Biochemist: The target is a bacterial noncanonical pyrimidine nucleotidase of the YjjG family: MSDLKPKFIYFDLDDTLLDHKKAEQNGLKDVHRHFEEFNDISLDSLIATYHTINKGLWEEYGRGEIDRHILHRRRFEETFIELGISAALYEEAGKVYMNYYRNHWEWIAGAEEAFDRIRATYNVGIITNGFAETQWMKIKQFGFEEMVSQIVISEEIGVMKPHPKIFDHSTELVGIERSDILYVGDSLTSDVEGGKAAGWKVAWYTSNPDKKGIELADIVFNDFEELIDRIKA

The starting nanobody is: EVQLVESGGGLVQPGGSLRLSCAASGRVNLLNAMGWFRQAPGQEREFVALIKRFSGKTDYSDSAKGRFTISRDNAKNTVYLQMNSLKPEDTGVYFCAAIRLIRDLKIYWGQGTQVTVSS

The two are predicted to dock like this:
Amino acid sequence: MSDLKPKFIYFDLDDTLLDHKKAEQNGLKDVHRHFEEFNDISLDSLIATYHTINKGLWEEYGRGEIDRHILHRRRFEETFIELGISAALYEEAGKVYMNYYRNHWEWIAGAEEAFDRIRATYNVGIITNGFAETQWMKIKQFGFEEMVSQIVISEEIGVMKPHPKIFDHSTELVGIERSDILYVGDSLTSDVEGGKAAGWKVAWYTSNPDKKGIELADIVFNDFEELIDRIKA
Amino acid sequence: EVQLVESGGGLVQPGGSLRLSCAASGRVNLLNAMGWFRQAPGQEREFVALIKRFSGKTDYSDSAKGRFTISRDNAKNTVYLQMNSLKPEDTGVYFCAAIRLIRDLKIYWGQGTQVTVSS
Repeated sequence: MSDLKPKFIYFDLDDTLLDHKKAEQNGLKDVHRHFEEFNDISLDSLIATYHTINKGLWEEYGRGEIDRHILHRRRFEETFIELGISAALYEEAGKVYMNYYRNHWEWIAGAEEAFDRIRATYNVGIITNGFAETQWMKIKQFGFEEMVSQIVISEEIGVMKPHPKIFDHSTELVGIERSDILYVGDSLTSDVEGGKAAGWKVAWYTSNPDKKGIELADIVFNDFEELIDRIKA
Repeated sequence: EVQLVESGGGLVQPGGSLRLSCAASGRVNLLNAMGWFRQAPGQEREFVALIKRFSGKTDYSDSAKGRFTISRDNAKNTVYLQMNSLKPEDTGVYFCAAIRLIRDLKIYWGQGTQVTVSS
């Protein structure tokens, strides 16, 4: 495999640089602990039910079928109904979750050191799916505004990755050849397929690569030291 | 955070040439563009030329196009403005600008260097 020499590197935020999955699980653990209604319901049941419902709601949101207010209400309302808990608790559950979720944000292991080494050599930016308020809180907490030259958030663009509009916008902000842009992300659909369809190079962060992603991605890695070696950072 | 130091201004006759320099220091890796603005006495500061940091793409005001050339030396974090065929109306203080656009536009300004075109 030849080494890559991009002129600009965009990073996905959640589950590439920051451990969103762990923060989500810990936030749900705090919800479980907060309500006595969970005394006979396991944490694993809450996590599994929430994950299934939340995933479906994000798909509806991405298609424009619901707005963020409806998503935030329904993810707890429907989860509680499925678990046999009063749906009337959804508003308090949402507040408890968001308060604790945002206190659990951490770097992915090895990502902070790698990001610092890469941005010392390369120009970098962030592209992230999510709500503007939440993603800006992450960006402020971790100081990304002082680390990157570009930040692109899906809610501010009006579409989520892998929609071509967000990649076209991100390309225009940099103003260089598409093949000179490297995208680093963890999602096969949002990041790998989206980035390749935009004409970018893609580095896929995954411990569970499949054949489709291996064929599409220009780099597949699960250790940030490997990424550094491949781009000579 | 970003410091800009201009040089190269002076007195020149109409039709003459000057080369302005602007050295940037500090957190220059966050910048999106660098360029030049100018201000004649009693007038508003006006755009002259811009060069984008990543693409190197240039943009010029109508009065500068064809006569002025903006260029850069990335190793020195320096931009240059080559000004040819100078006219008395080019007289003014020339300010280096460094531009950062993340959420809001932020412009860092130099102290300015005087250019005088005397007939």

Where is the site?

Structural biologist: It spans target E145 to I151, running from helix through loop to strand, along with K7, F8, R119 to N123, W136 and V174 to I176. Numbering is sequential along each chain, not by an antibody scheme. All structures and outcomes here are computed, not measured. Each candidate alters the baseline, the best design so far.

Biochemist: What does R100N do in CDR3?

Structural biologist: The starting nanobody has no reliable placement, so R100 has no assignable partners. This candidate scores below it and is dropped. It cannot be placed either, leaving the reason unclear.

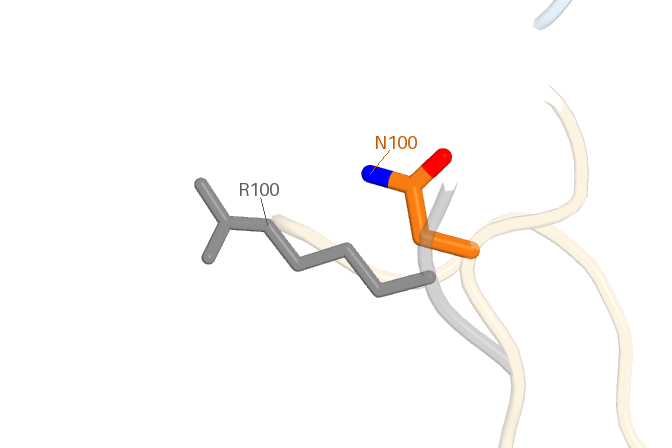
R100N, with the old binder laid onto the new pose, has the old side chain gray and the new orange; target residues, blue elsewhere, are too distant to draw. Only one of the repeated predictions is pictured each time, with dashes for its possible hydrogen bonds; the text goes by what most predictions agree on, which may be fewer bonds.

Biochemist: And L30I in CDR1?

Structural biologist: L30 likewise has no known partners. The candidate scores above the start and becomes the baseline. I30 rests against target E146; branching nearer the backbone may help settle the loop.

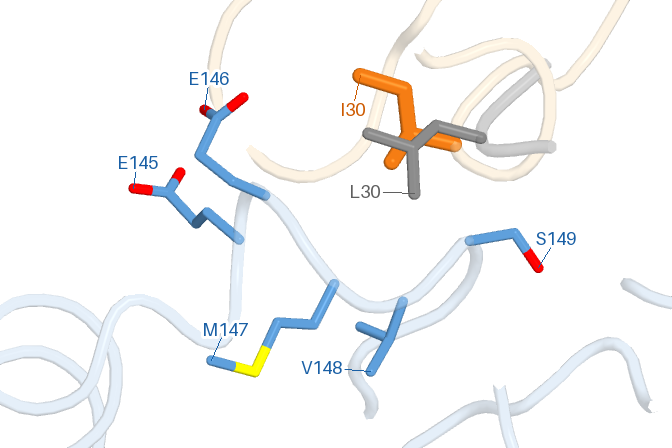
L30I is shown beside target E145 to S149.

Biochemist: What about L31Y next door?

Structural biologist: L31 only grazes target S149. The change is inferior by the score and is discarded. The placement becomes uncertain, perhaps because the loop cannot accommodate the larger ring.

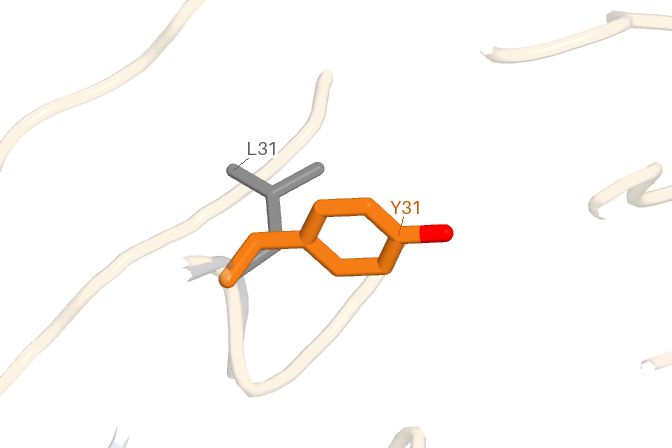
L31Y is shown with no target residue near enough to draw.

Biochemist: How does I30Y/R53N/R100I fare?

Structural biologist: I30 touches target E146, R53 in CDR2 hydrogen-bonds to target N123, and R100 bonds to the target backbone at E145 and V148. The candidate scores far below the baseline. No dependable pose remains. Isoleucine's side chain cannot replace those backbone bonds, but any of the changes could be responsible.

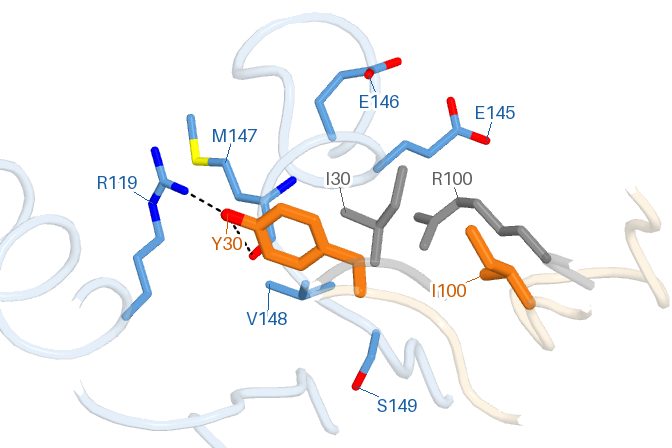
I30Y/R100I is shown with target R119 and E145 to S149.

Biochemist: And I30A alone?

Structural biologist: This trims the side chain lying against target E146. By the model, it is far less likely to bind, so I30 stays. The pose is no longer defined, suggesting that a methyl group gives too little packing here.

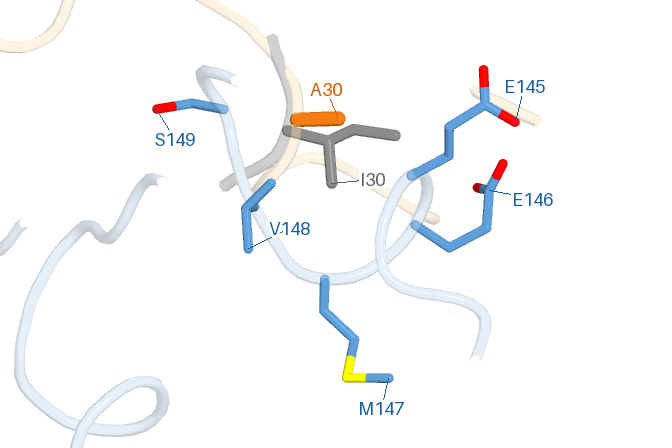
I30A appears alongside target E145 to S149.

Biochemist: What happens with R100H?

Structural biologist: R100 hydrogen-bonds to the backbone of target E145 and V148. Histidine is superior by the score and is carried forward. H100 keeps both bonds, binder N29 gains one to the backbone of target R119, and binder I30 and I102 now touch target V148. The compact ring may let the loops sit closer. Shortness and polarity alone seem insufficient, given asparagine's result, although that candidate still has L30.

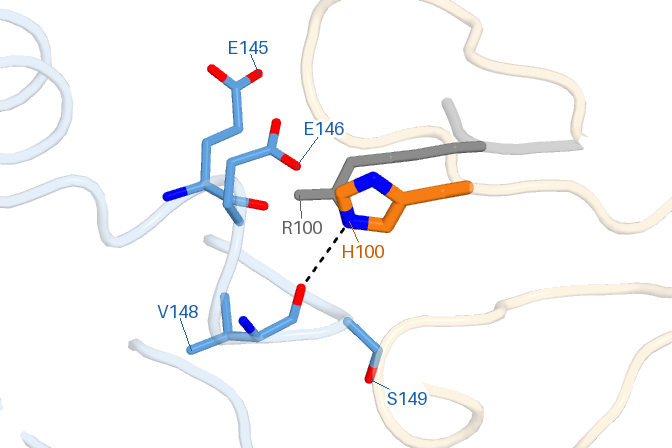
R100H is shown with target E145, E146, V148 and S149.

Biochemist: What does I30L do in this setting?

Structural biologist: I30 now lies against target M147 and V148. Leucine scores below it, so isoleucine remains. L30 touches both plus target E146, while binder R27 gains packing and a backbone hydrogen bond with E146. These added contacts do not explain the result, but isoleucine's shape is favored in both settings.

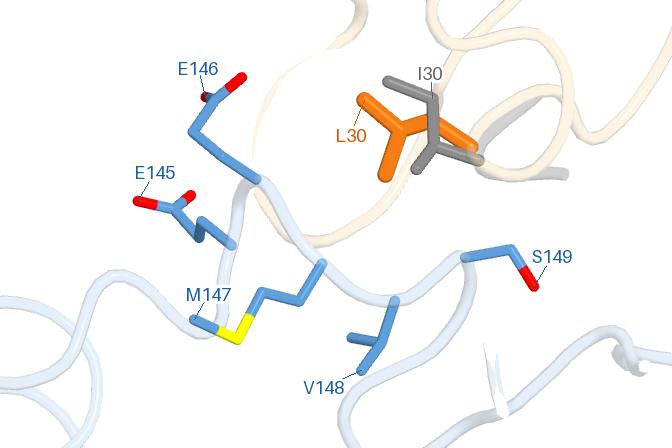
I30L is drawn beside target E145 to S149.

Biochemist: And S55R/I102H/D104Y?

Structural biologist: S55 sits against target G175, I102 lies along target V148 to I151, and D104 has no consistent partner. This candidate is far inferior by the score. It cannot be placed reliably. Arginine may crowd the glycine, or histidine may be too polar for the strand's surface; their effects are not separated.

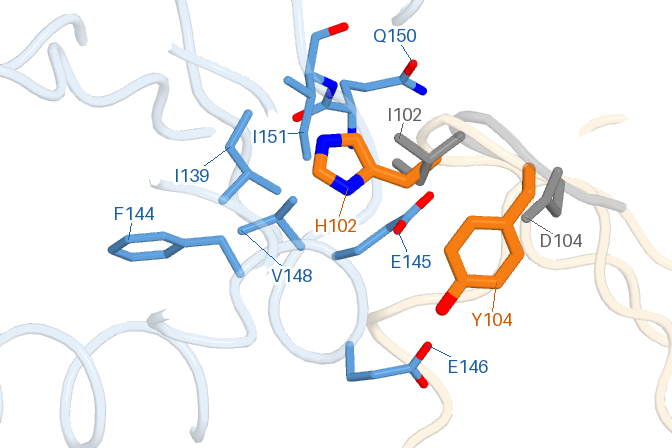
I102H/D104Y, laid onto the earlier pose, is shown with target residues including E145, V148, Q150 and I151.

Biochemist: What about I30M/S55L/I102M?

Structural biologist: I30 contacts target M147 and V148, S55 meets target G175, and I102 covers target V148 to I151. The model makes this combination much less likely to bind. Its placement is unresolved. All the replacements are hydrophobic, which suggests that shape matters too, without identifying the position at fault.

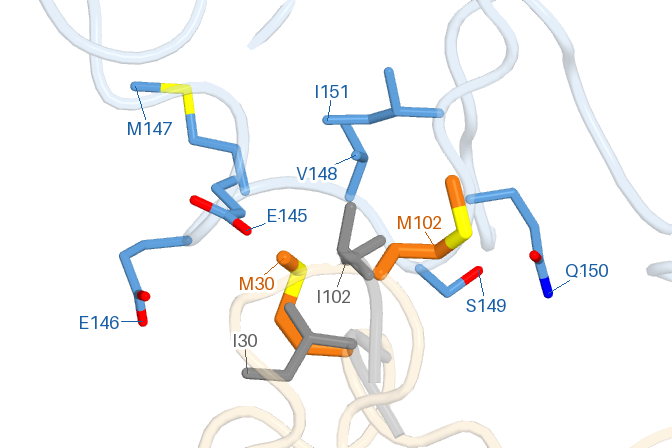
I30M/I102M, overlaid on the earlier pose, appears with target E145 to I151.

Biochemist: How about I30Y/R53M/D104L?

Structural biologist: I30 touches target M147 and V148, R53 bonds to target N123, and D104 makes no lasting contact. The result scores far below the baseline. No trustworthy pose emerges. Tyrosine might be too bulky at position 30, but it is never tested alone.

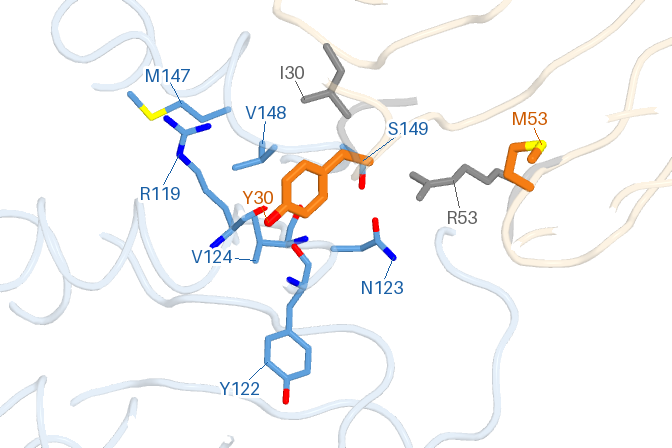
I30Y/R53M, placed on the earlier pose, is shown with target residues including R119, N123, M147 and V148.

Biochemist: And N32E/R53W/S55V?

Structural biologist: N32 hydrogen-bonds to the backbone of target S149, R53 bonds to target N123, and S55 touches target G175. By the score this is greatly inferior, so the baseline remains L30I/R100H. The binding arrangement becomes uncertain. Glutamate lacks asparagine's hydrogen-bond donor, which could matter, as could the added bulk in CDR2.

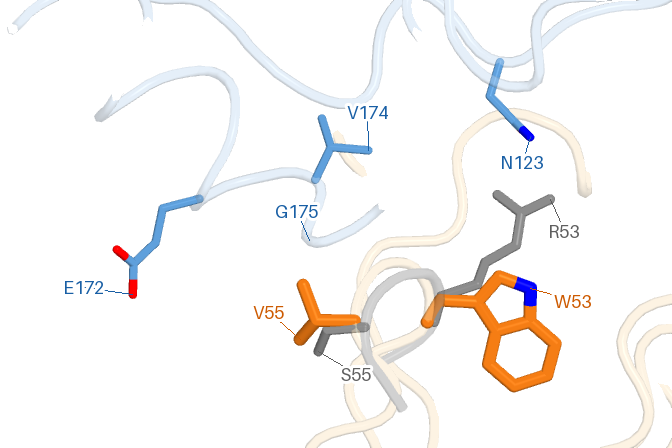
R53W/S55V, laid onto the earlier pose, appears with target N123, E172, V174 and G175.

Biochemist: What does F54M do in CDR2?

Structural biologist: F54 lies against target F8, N123, S149 and V174. With methionine the nanobody is more likely to bind, by the model, and this becomes the baseline. M54 contacts target K7, N123, V174 and I176, and binder N29 also meets N123. A flexible chain probably follows this partly hydrophobic surface better than a rigid ring.

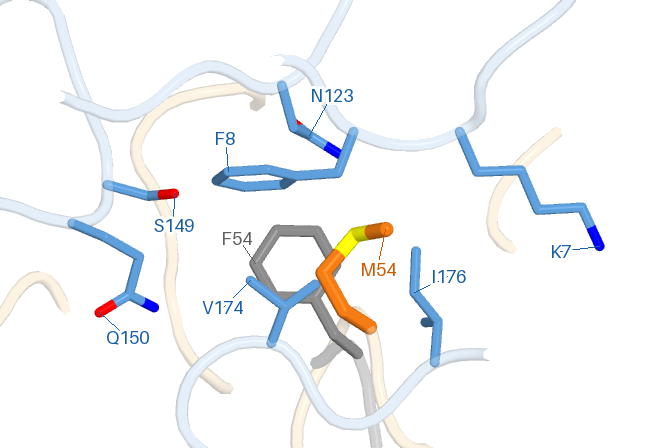
F54M is shown with target residues including K7, F8, N123, V174 and I176.

Biochemist: And R27N/I102V/I107V?

Structural biologist: R27 just brushes target E146, I102 touches target E145, V148, S149 and I151, and I107 has no regular partner. The candidate scores above the baseline, and all three changes are kept. N27 hydrogen-bonds to the backbone of target E146. V102 retains isoleucine's partners and adds target Q150, while V107 still lacks a steady contact. Binder N29 and R53 lose their contacts with target N123. The new backbone bond or valine's fit may outweigh those losses, but no single change can take the credit.

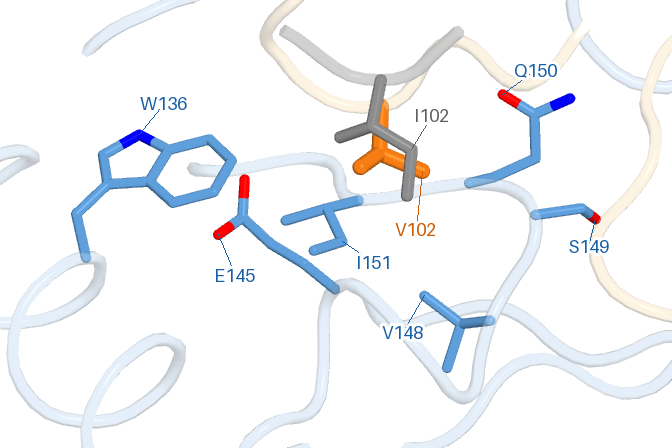
I102V is shown with target W136, E145 and V148 to I151.

Biochemist: What about K57R in CDR2?

Structural biologist: K57 has no stable contact with the target. The candidate scores about level with the baseline, so lysine stays. R57 forms a salt bridge with target E172, whose benefit may be offset by the cost of stripping water from the charges.

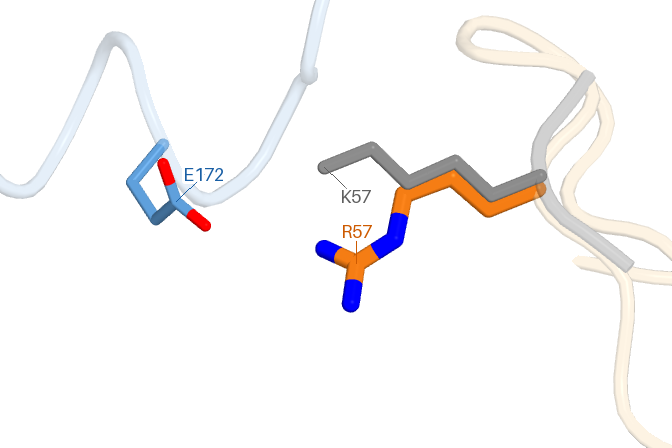
K57R is drawn with target E172.

Biochemist: How does M54F fare here?

Structural biologist: M54 now touches target K7, F8, N123, V174 and I176. Phenylalanine is inferior by the score and is not kept. It trades target K7 and I176 for S149. Binder R53 regains its bond to target N123, while binder N29 loses one to the backbone of target A120. Both directions of the swap favor methionine, plausibly for its reach toward K7 and I176.

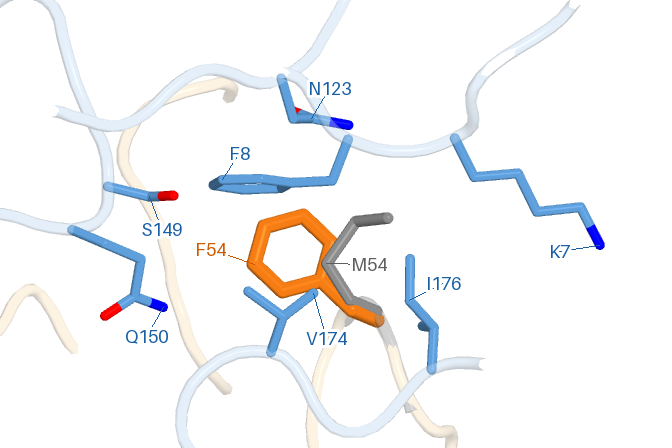
M54F appears with target residues including K7, F8, N123, S149, V174 and I176.

Biochemist: Which design is best overall?

Structural biologist: The one carrying R27N/L30I/F54M/R100H/I102V/I107V, which scores far above the start and has a confidently predicted interface. Its sequence is: EVQLVESGGGLVQPGGSLRLSCAASGNVNILNAMGWFRQAPGQEREFVALIKRMSGKTDYSDSAKGRFTISRDNAKNTVYLQMNSLKPEDTGVYFCAAIHLVRDLKVYWGQGTQVTVSS

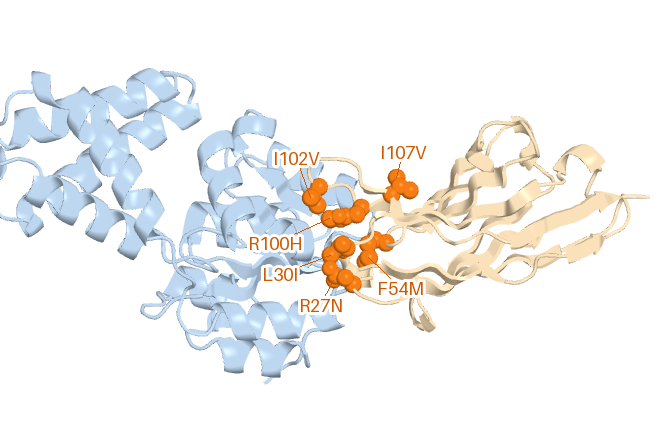
The whole final complex shows the target pale blue, the binder pale orange and side chains differing from the start as orange spheres.

Biochemist: So what does this target want from a binder?

Structural biologist: The predictions favor compact polar side chains that hydrogen-bond to its backbone: binder N27 to target E146, N29 to R119 and A120, N32 to S149, and H100 to E145 and V148. They also favor well-fitted hydrophobic ones: branched I30 on target M147 and V148, small V102 along target V148 to I151, and flexible M54 across target K7, F8, N123, V174 and I176. Binder S55 and R103 add packing on target G175 and W136, respectively.

Single changes support I30, M54 and H100 most directly. The predictions argue against alanine or leucine at 30, tyrosine at 31, phenylalanine at 54 and asparagine at 100, and against combinations that put bulkier residues into the interface. An extra contact, even a salt bridge, need not improve predicted binding.